Side-chain substitutions in a nanobody directed at a phosphoribohydrolase

The target is cytokinin riboside 5'-monophosphate phosphoribohydrolase from a Rhodothermales bacterium.

Target sequence: MKEVAVYCASASDLAESYRQEARDLGVGLAASGLALVYGGGNVGLMGEIARSVHERGGYVAGYIPERLMAIEGRAYDVADELIVTQTMQERKRSIFGRADAFVVLAGGLGTLEEFLEVATLRKLGYHDKPIILINTGGFYNRLLDFFAHTETEGFSPSLEGLYAVVPDAARAVELLQSALFQADSPVSP

Starting nanobody, numbered sequentially along the chain: QVQLVESGGGLVRTGGSLRLSCAASGSFSSILIAKWYRQAPGLQREWIATIGITGFATYASSVEGRFTGSRENEETVYLYLNNLEPEDTAVYYCEVKLYDLWGSYWGQGTQVTVSS

The predicted pose of the binder on its target:
């Protein structure tokens, strides 16, 4: 079974469009026979996607730091696997090592840290796993413009081939199926 | 299958103007980022413009004030070349990053020749 890491926000007061995108991604993962690997959380988009996968009979593996496990309602404790980690760094390492691909939903600093880590590692040749950024309602437009700016100013080589950008979860699932179940990808090294 | 075609090049006199076009076709949602480059004979390729998603555009100092990039629609961007000089003679290329697809795509280039 192929496993997909999903990085996303844990904030609980997000607009419906972000929450619906997380649910749509969960439905698509389960329908495609793809396991969810994620931060093990029960709140925000993390909870939305985990429940959506389970509602469709999919597999959920969570990695949650011990400190968060102890806090009221934070853990998705009905996950098929719930692994408690000692540190946030162990959590990130475990998710990265296990996943066959990465999908990034809308999020804040933690989500961006995770995305930049896997993108940087791919740039440096440590892995060749697919990375897909879901640009819900243009959420990431300014970030993408800033990446182009860093290339223009000479701080970054071309970032082309490191990740794909899609408008929604449905398109993300199509790319995952192509990348994980087919021999060819336009950006495969 | 995606194709990217530059057009609008040609021969123009010093002080003249041209509009270059970069058009993508195929299965994708839209152009995300477009960049323009040029390469004169015997020189390395030079970045000249970036057209971002939010209307953000930047230019190399060699063309700033004379060249203007714009997004026409989901699949087409332009580069307006004004007050052309003989030193602007080059093959002009665009590179685009597209929604729904990996990597970026390059066109074949369009020749711009500026005569005295």
């Amino acid at each position: 079974m192929k496993e997909v890491a999903v990085y996303c926000a844990s904030a609980s007061d997000l607009a419906e469009s972000y929450r619906q995108e997380a649910r749509d991604l969960g439905v698509g993962l389960a329908a495609s026979g793809l396991a969810l690997v994620y931060g093990g959380g029960n709140v925000g988009l993390m909870g939305e996607i985990a429940r959506s996968v389970h509602e469709r009979g999919g597999y959920v593996a969570g990695y949650i730091p011990e400190r968060l496990m102890a806090i009221e309602g934070r853990a998705y404790d009905v996950a098929d696997e719930l692994i408690v980690t000692q540190t946030m760094q162990e959590r990130k390492r475990s998710i990265f090592g296990r996943a066959d691909a990465f999908v990034v939903l809308a999020g804040g600093l933690g989500t961006l840290e995770e995305f930049l880590e896997v993108a940087t590692l791919r740039k440096l040749g440590y892995h060749d796993k697919p990375i897909i950024l879901i640009n819900t309602g243009g959420f990431y437009n300014r970030l993408l413009d800033f990446f182009a700016h860093t290339e223009t100013e000479g701080f970054s080589p071309s970032l082309e081939g490191l990740y794909a950008v899609v408008p929604d979860a449905a398109r993300a699932v199509e790319l995952l199926q192509s990348a994980l179940f087919q021999a060819d990808s336009p950006v495969s090294p | 299958q995606v194709q990217l075609v530059e057009s609008g090049g040609g021969l123009v006199r010093t002080g003249g103007s041209l509009r270059l076009s970069c058009a993508a076709s195929g299965s994708f949602s839209s152009i995300l980022i477009a960049k323009w480059y040029r390469q004169a004979p015997g020189l390395q390729r030079e970045w000249i413009a970036t057209i971002g998603i939010t209307g953000f555009a930047t230019y190399a100092s060699s063309v700033e004030g004379r060249f203007t990039g714009s997004r026409e629609n989901e699949e087409t961007v332009y580069l307006y070349l004004n007050n052309l000089e003989p030193e602007d003679t080059a093959v002009y290329y665009c590179e685009v990053k597209l929604y729904d697809l990996w990597g970026s795509y390059w066109g074949q280039g369009t020749q711009v020749t500026v005569s005295s």

All structures and effects described here are computed predictions, not measurements.

1. The first trial changes Tyr99 to His in CDR3 of the binder. The tyrosine hydrogen-bonds to the target's Asn135 and lies against Val165, Val166 and Pro167. The predicted effect on binding, judged against the starting design, is a reduction. Histidine keeps the nonpolar contacts but loses the bond to Asn135, probably because it is too short to reach. The starting sequence remains the working design.

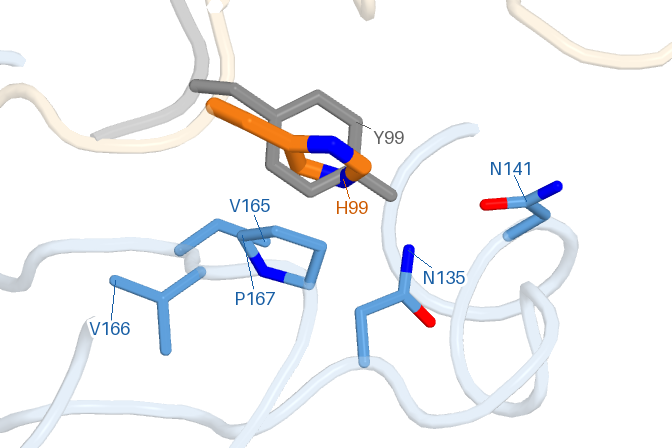
Tyr99 to His near the target's Asn135 and Val165 to Pro167, with the old side chain in gray, the new one in orange and target residues in blue. The close-ups each come from a single predicted structure, whose polar contacts are dashed; a bond that most other predictions lack is treated as absent in the text.

2. This trial combines Ile53 to Val in CDR2 with Lys97 to Arg in CDR3. The isoleucine touches the target's Asn141 and Leu144 and bonds through its backbone to Asp145; the lysine forms a salt bridge with Glu160 and bonds to the backbone of Tyr163. In comparison to the working design, the variant shows a predicted gain in affinity. Valine preserves the isoleucine's contacts. Arginine gives up the salt bridge but adds a hydrogen bond to Tyr163, while the binder's Gly103 gains a backbone bond to Glu160. A better-anchored CDR3 is a plausible explanation, although the contributions cannot be separated. Both substitutions are carried forward.

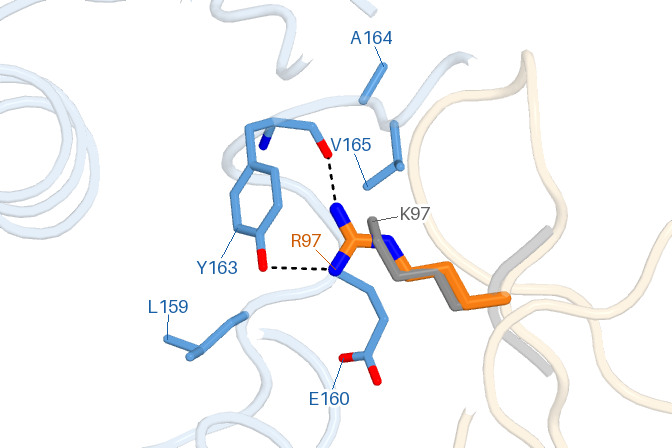
Lys97 to Arg beside the target's Glu160 and Tyr163.

3. Tyr99 to Phe removes the hydroxyl from the ring that links the target's Asn135 to the stretch from Val165 to Pro167. This is predicted to be an affinity-reducing change. Phenylalanine retains contact only with Val165, and the backbone bond from the binder's Gly103 disappears. The hydroxyl may therefore both bind Asn135 and hold the ring in position. Tyrosine is kept.

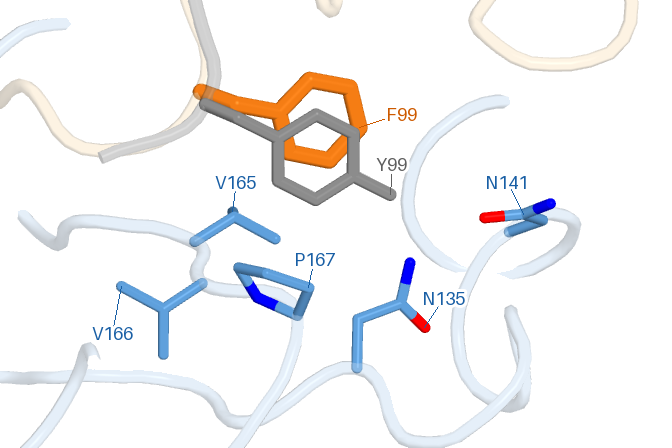
Tyr99 to Phe, with the target's Asn135, Val165, Val166 and Pro167.

4. Thr50 to His replaces a small CDR2 residue that hydrogen-bonds to Thr152 on a target helix. Judged against the working design, the predicted effect on binding is a large reduction. Histidine presses against Ala148 and Thr152 without that bond, and the binder's Ile33 loses touch with Ala148. The ring appears too bulky for this space, and it is not adopted.

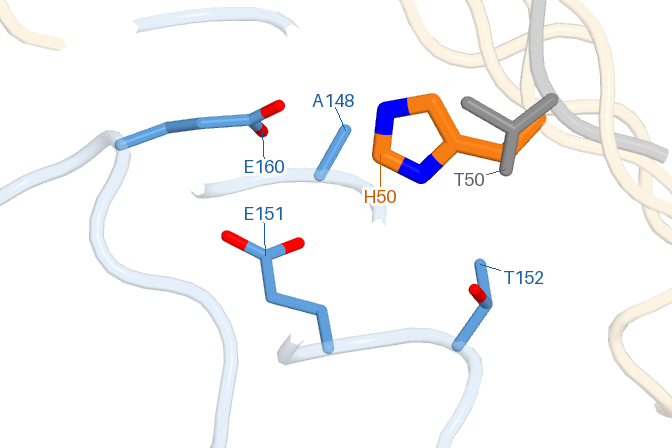
Thr50 to His facing the target's Ala148 and Thr152.

5. Thr54 to Asn alters a CDR2 residue whose backbone and side chain both hydrogen-bond to the target's Asp145. Relative to the working design, the binder shows a predicted loss of affinity. Asparagine bonds to Asn141 instead, and the binder's Thr50 and Gly103 also lose their hydrogen bonds. Threonine, which stays, seems to offer a hydroxyl at just the distance the aspartate requires.

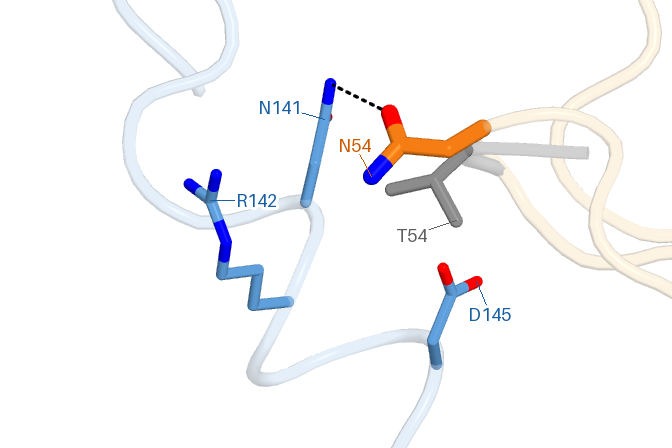
Thr54 to Asn near the target's Asn141 and Asp145.

6. Thr50 to Asn places an amide where the hydroxyl bonds to the target's Thr152. In the modelled complex, this substitution reduces affinity. Asparagine only grazes Ala148, His149 and Thr152 and makes no replacement bond. Polarity alone is evidently insufficient, and the compact shape of threonine probably matters. The working design is unchanged.

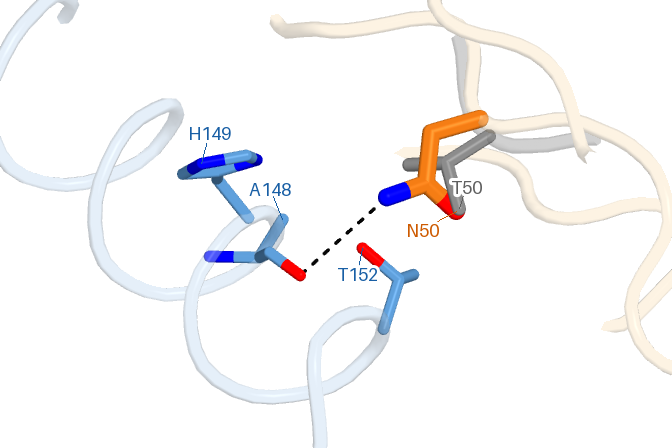
Thr50 to Asn, with the target's Ala148, His149 and Thr152.

7. Asp100 to Lys reverses a charge in CDR3. The aspartate forms a salt bridge with the target's Arg171 and pairs its backbone with that of Val165. The computed effect on binding, against the working design, is a large reduction. Lysine keeps the backbone pairing, finds a salt bridge with Glu174 and touches Val166 and Leu175. These additions apparently cannot offset placing a positive charge beside Arg171, and the binder's Gly103 loses its backbone bond as well. Aspartate is retained.

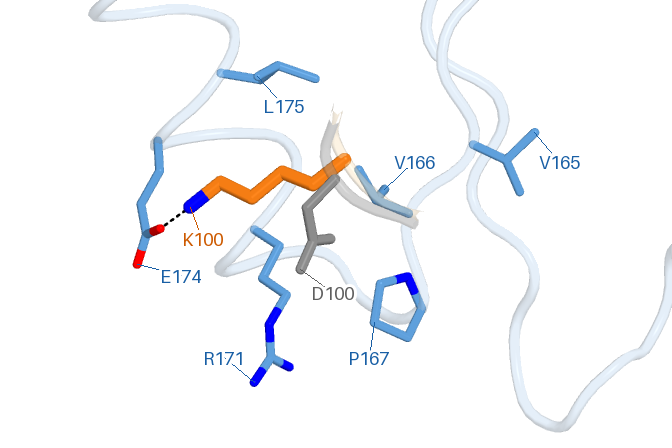
Asp100 to Lys among the target's Val165, Arg171, Glu174 and Leu175.

8. Tyr99 to Ile puts a branched aliphatic side chain in place of the ring that bonds to the target's Asn135 and covers Val165 to Pro167. The variant is predicted to be strongly affinity-reducing and is set aside. Isoleucine has only marginal contact with that stretch, and the binder's Arg97 and Gly103 each lose a hydrogen bond. Together with histidine and phenylalanine, this suggests that a flat ring supplies part of the fit and the tyrosine hydroxyl completes it.

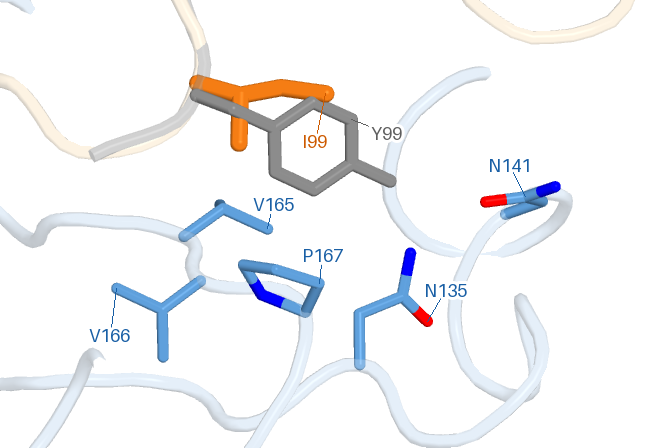
Tyr99 to Ile near the target's Asn135 and Val165 to Pro167.

9. Leu32 to Val in CDR1 is tried together with Gly103 to His in CDR3. The leucine rests against the target's Leu144 and Val165, and the glycine pairs its backbone with Glu160. Compared with the working design, the binder shows a large predicted loss of affinity. The complex cannot be modelled reliably, so new contacts cannot be assigned. A shortened hydrophobic side chain or a crowded loop could be responsible. Neither substitution is kept.

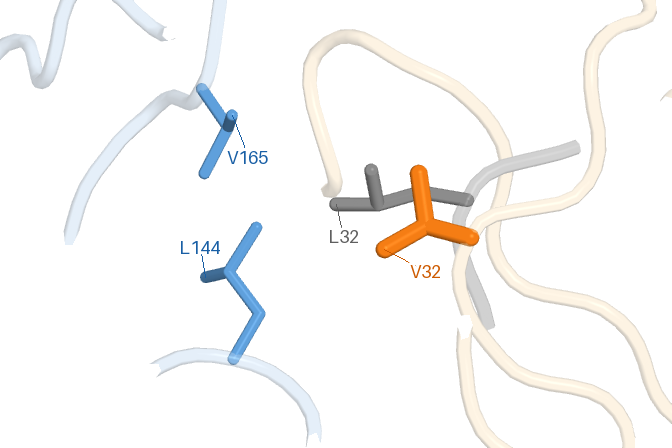
Leu32 to Val, with the target's Leu144 and Val165.

10. Thr58 to Asp changes a CDR2 residue that only brushes the target's Thr152. Its predicted effect on binding, judged against the working design, is an improvement. Aspartate hydrogen-bonds to His149 and Thr152, and the binder's Phe56 settles against Asp145 and His149. The carboxylate seems well matched to these hydrogen-bond donors, outweighing the loss of the binder's Thr50 bond and of Val53's contact with Leu144. Asp58 enters the working design.

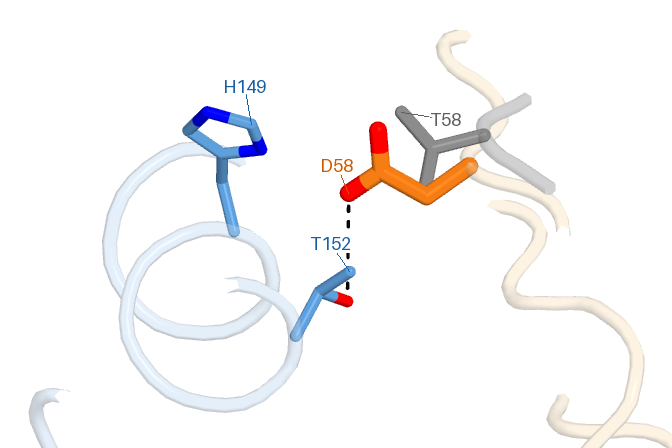
Thr58 to Asp beside the target's His149 and Thr152.

11. Thr54 to Glu lengthens and charges the residue that touches the target's Asn141 and hydrogen-bonds to Asp145. The modelled variant has greatly reduced affinity. Glutamate reaches a salt bridge with Arg142 but loses the side-chain bond to Asp145, and the binder's Asp58 now lies near the like-charged Glu153. As with asparagine, a new partner does not seem to replace the bond to Asp145, and repulsion from that aspartate may add to the cost. Threonine remains.

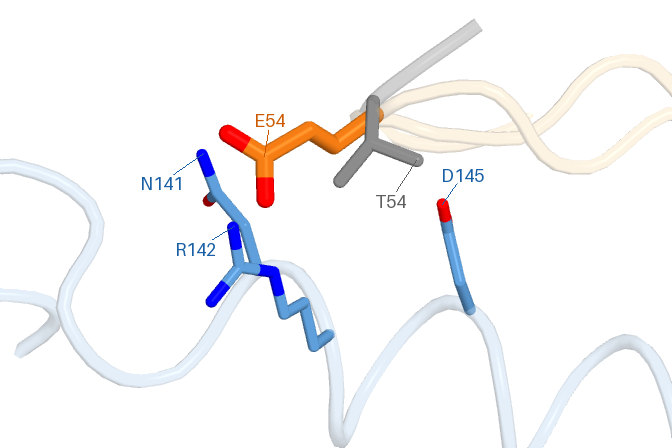
Thr54 to Glu among the target's Asn141, Arg142 and Asp145.

12. Val53 to Thr introduces a hydroxyl with little change in shape. The valine lies against the target's Asn141 and bonds through its backbone to Asp145. In comparison to the working design, the binder shows a predicted loss of affinity. Threonine adds hydrogen bonds to Asp145 and the backbone of Asn141, while the binder's Thr54 fits less closely against Asp145. The new bonds may not repay the cost of stripping water from the hydroxyl. Valine is kept.

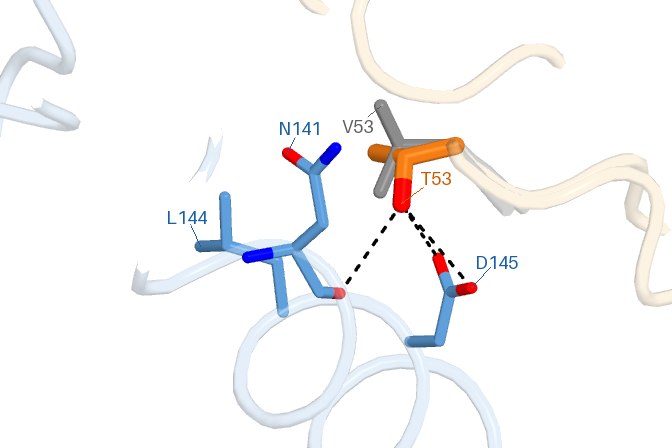
Val53 to Thr near the target's Asn141, Leu144 and Asp145.

13. Asp58 to Ser is paired with Trp102 to Phe in CDR3. The aspartate bonds to the target's His149 and Thr152; the tryptophan covers Pro130, Ile131, Ile132, Tyr163, Ala164 and Leu175. Together they are predicted to reduce affinity. Serine loses the hydrogen bonds, the binder's Phe56 loses its contacts with Asp145 and His149, and phenylalanine at 102 no longer reaches the isoleucines. Either smaller side chain could account for the result, and neither is adopted.

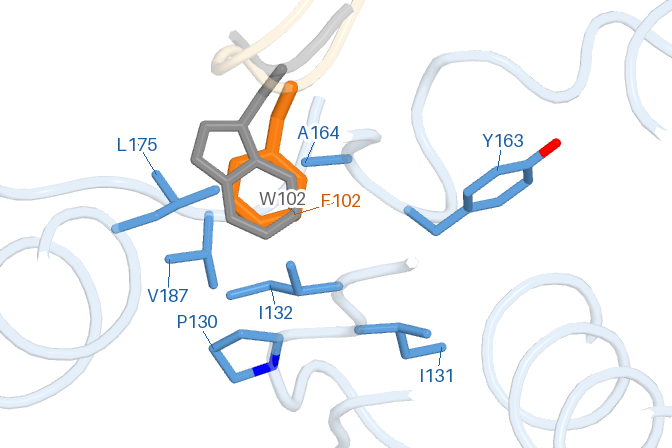
Trp102 to Phe, with the target's Pro130, Ile131, Ile132, Tyr163, Ala164 and Leu175.

14. Phe56 to His exchanges the CDR2 ring that lies across the target's Asp145 and His149. The predicted effect on binding, against the working design, is a reduction. Histidine scarcely meets Asp145, and the binder's Asp58 loses its bond to Thr152. The larger, nonpolar ring probably covers the helix better and steadies its neighbour, and it stays.

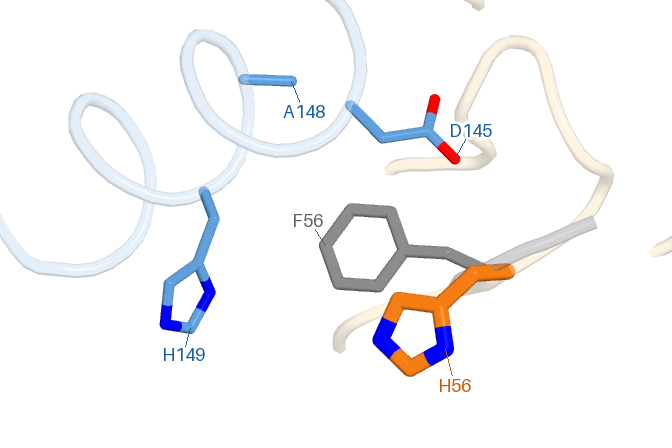
Phe56 to His facing the target's Asp145, Ala148 and His149.

15. Val53 to Arg puts a long, charged side chain at the position that touches the target's Asn141 and makes a backbone bond to Asp145. Relative to the working design, the binder shows a large predicted loss of affinity. Arginine keeps the same contacts, so they do not explain the result. Considered with threonine, it suggests a preference for a nonpolar residue here. Valine again remains.

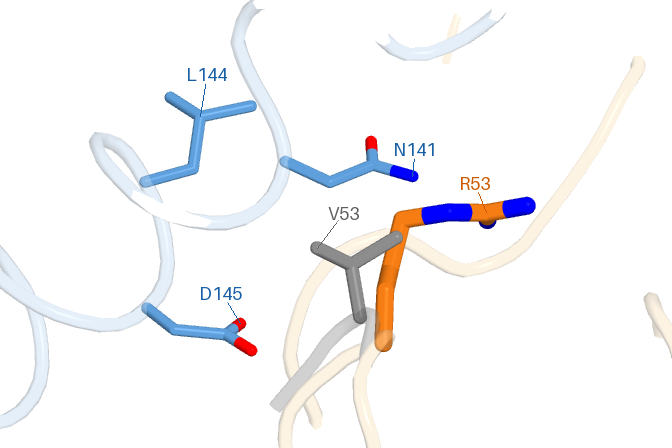
Val53 to Arg, with the target's Asn141, Leu144 and Asp145.

16. Gly103 to Asp adds a side chain where the binder's backbone pairs with the target's Glu160. In the modelled complex, this is an essentially affinity-neutral change. That pairing disappears, but aspartate touches Pro189 and the binder's Trp102 gains a backbone bond to Gly161. The loop appears to exchange one attachment for another, so the bond to Glu160 is probably replaceable. The working design keeps glycine.

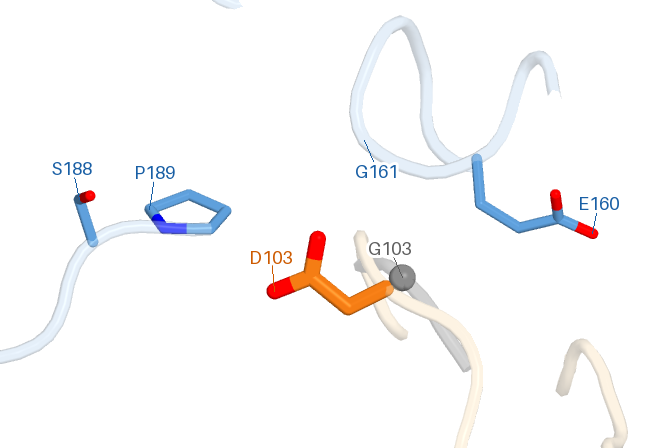
Gly103 to Asp near the target's Glu160, Gly161 and Pro189.

17. Ser30 to Arg changes a CDR1 residue with no consistent contact with the target. Judged against the working design, the predicted effect on binding is an improvement. Arginine only skims the target's Pro167, which is too little to explain the gain. The substitution is carried forward.

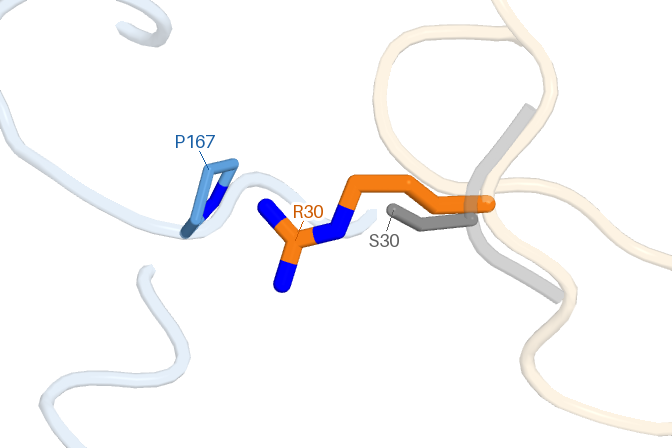
Ser30 to Arg near the target's Pro167.

The best design overall carries Ser30 to Arg, Ile53 to Val, Thr58 to Asp and Lys97 to Arg. Its interface is modelled with confidence, and its predicted binding is much better than that of the starting nanobody.

Final sequence: QVQLVESGGGLVRTGGSLRLSCAASGSFSRILIAKWYRQAPGLQREWIATIGVTGFADYASSVEGRFTGSRENEETVYLYLNNLEPEDTAVYYCEVRLYDLWGSYWGQGTQVTVSS

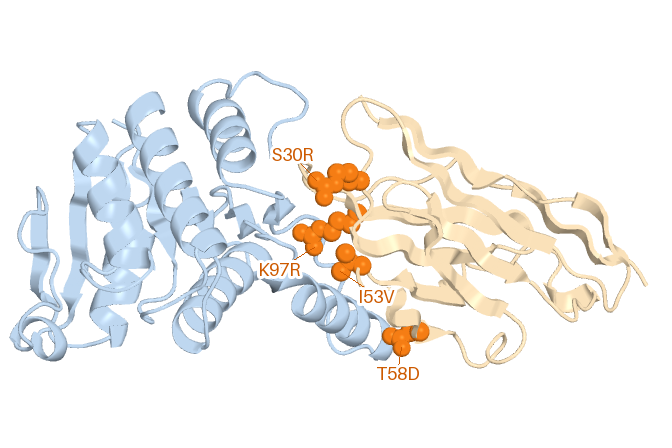
The final complex, with the target in pale blue, the binder in pale orange and side chains that differ from the start as orange spheres.

The predictions favor a binder that engages two neighbouring surfaces of this target. Along the helix from Asn141 to Thr152, they favor a compact nonpolar residue at binder position 53, threonine at 54 to bond with Asp145, phenylalanine at 56 over His149, and aspartate at 58 to bond with His149 and Thr152. Threonine is preferred at 50. The binder's Ile33, Lys35 and Trp47 also meet this helix but were not varied.

Around the target's Glu160 to Pro167, the predictions favor tyrosine at binder position 99, with its hydroxyl reaching Asn135, and aspartate at 100 opposite Arg171. Arginine at 97 against Tyr163, tryptophan at 102 over Tyr163, Ala164 and Leu175, and leucine at 32 against Val165 belong to the best design, although each was varied only alongside another substitution. Position 103 accepts glycine or aspartate, and arginine at 30 is favored for reasons that remain unclear.

The predictions disfavor bulk at 50, polar or charged side chains at 53, a positive charge at 100, and replacements that give up the hydroxyl at 54 or 99. A new hydrogen bond or salt bridge is not in itself a predicted gain, particularly when it displaces an interaction that already fits.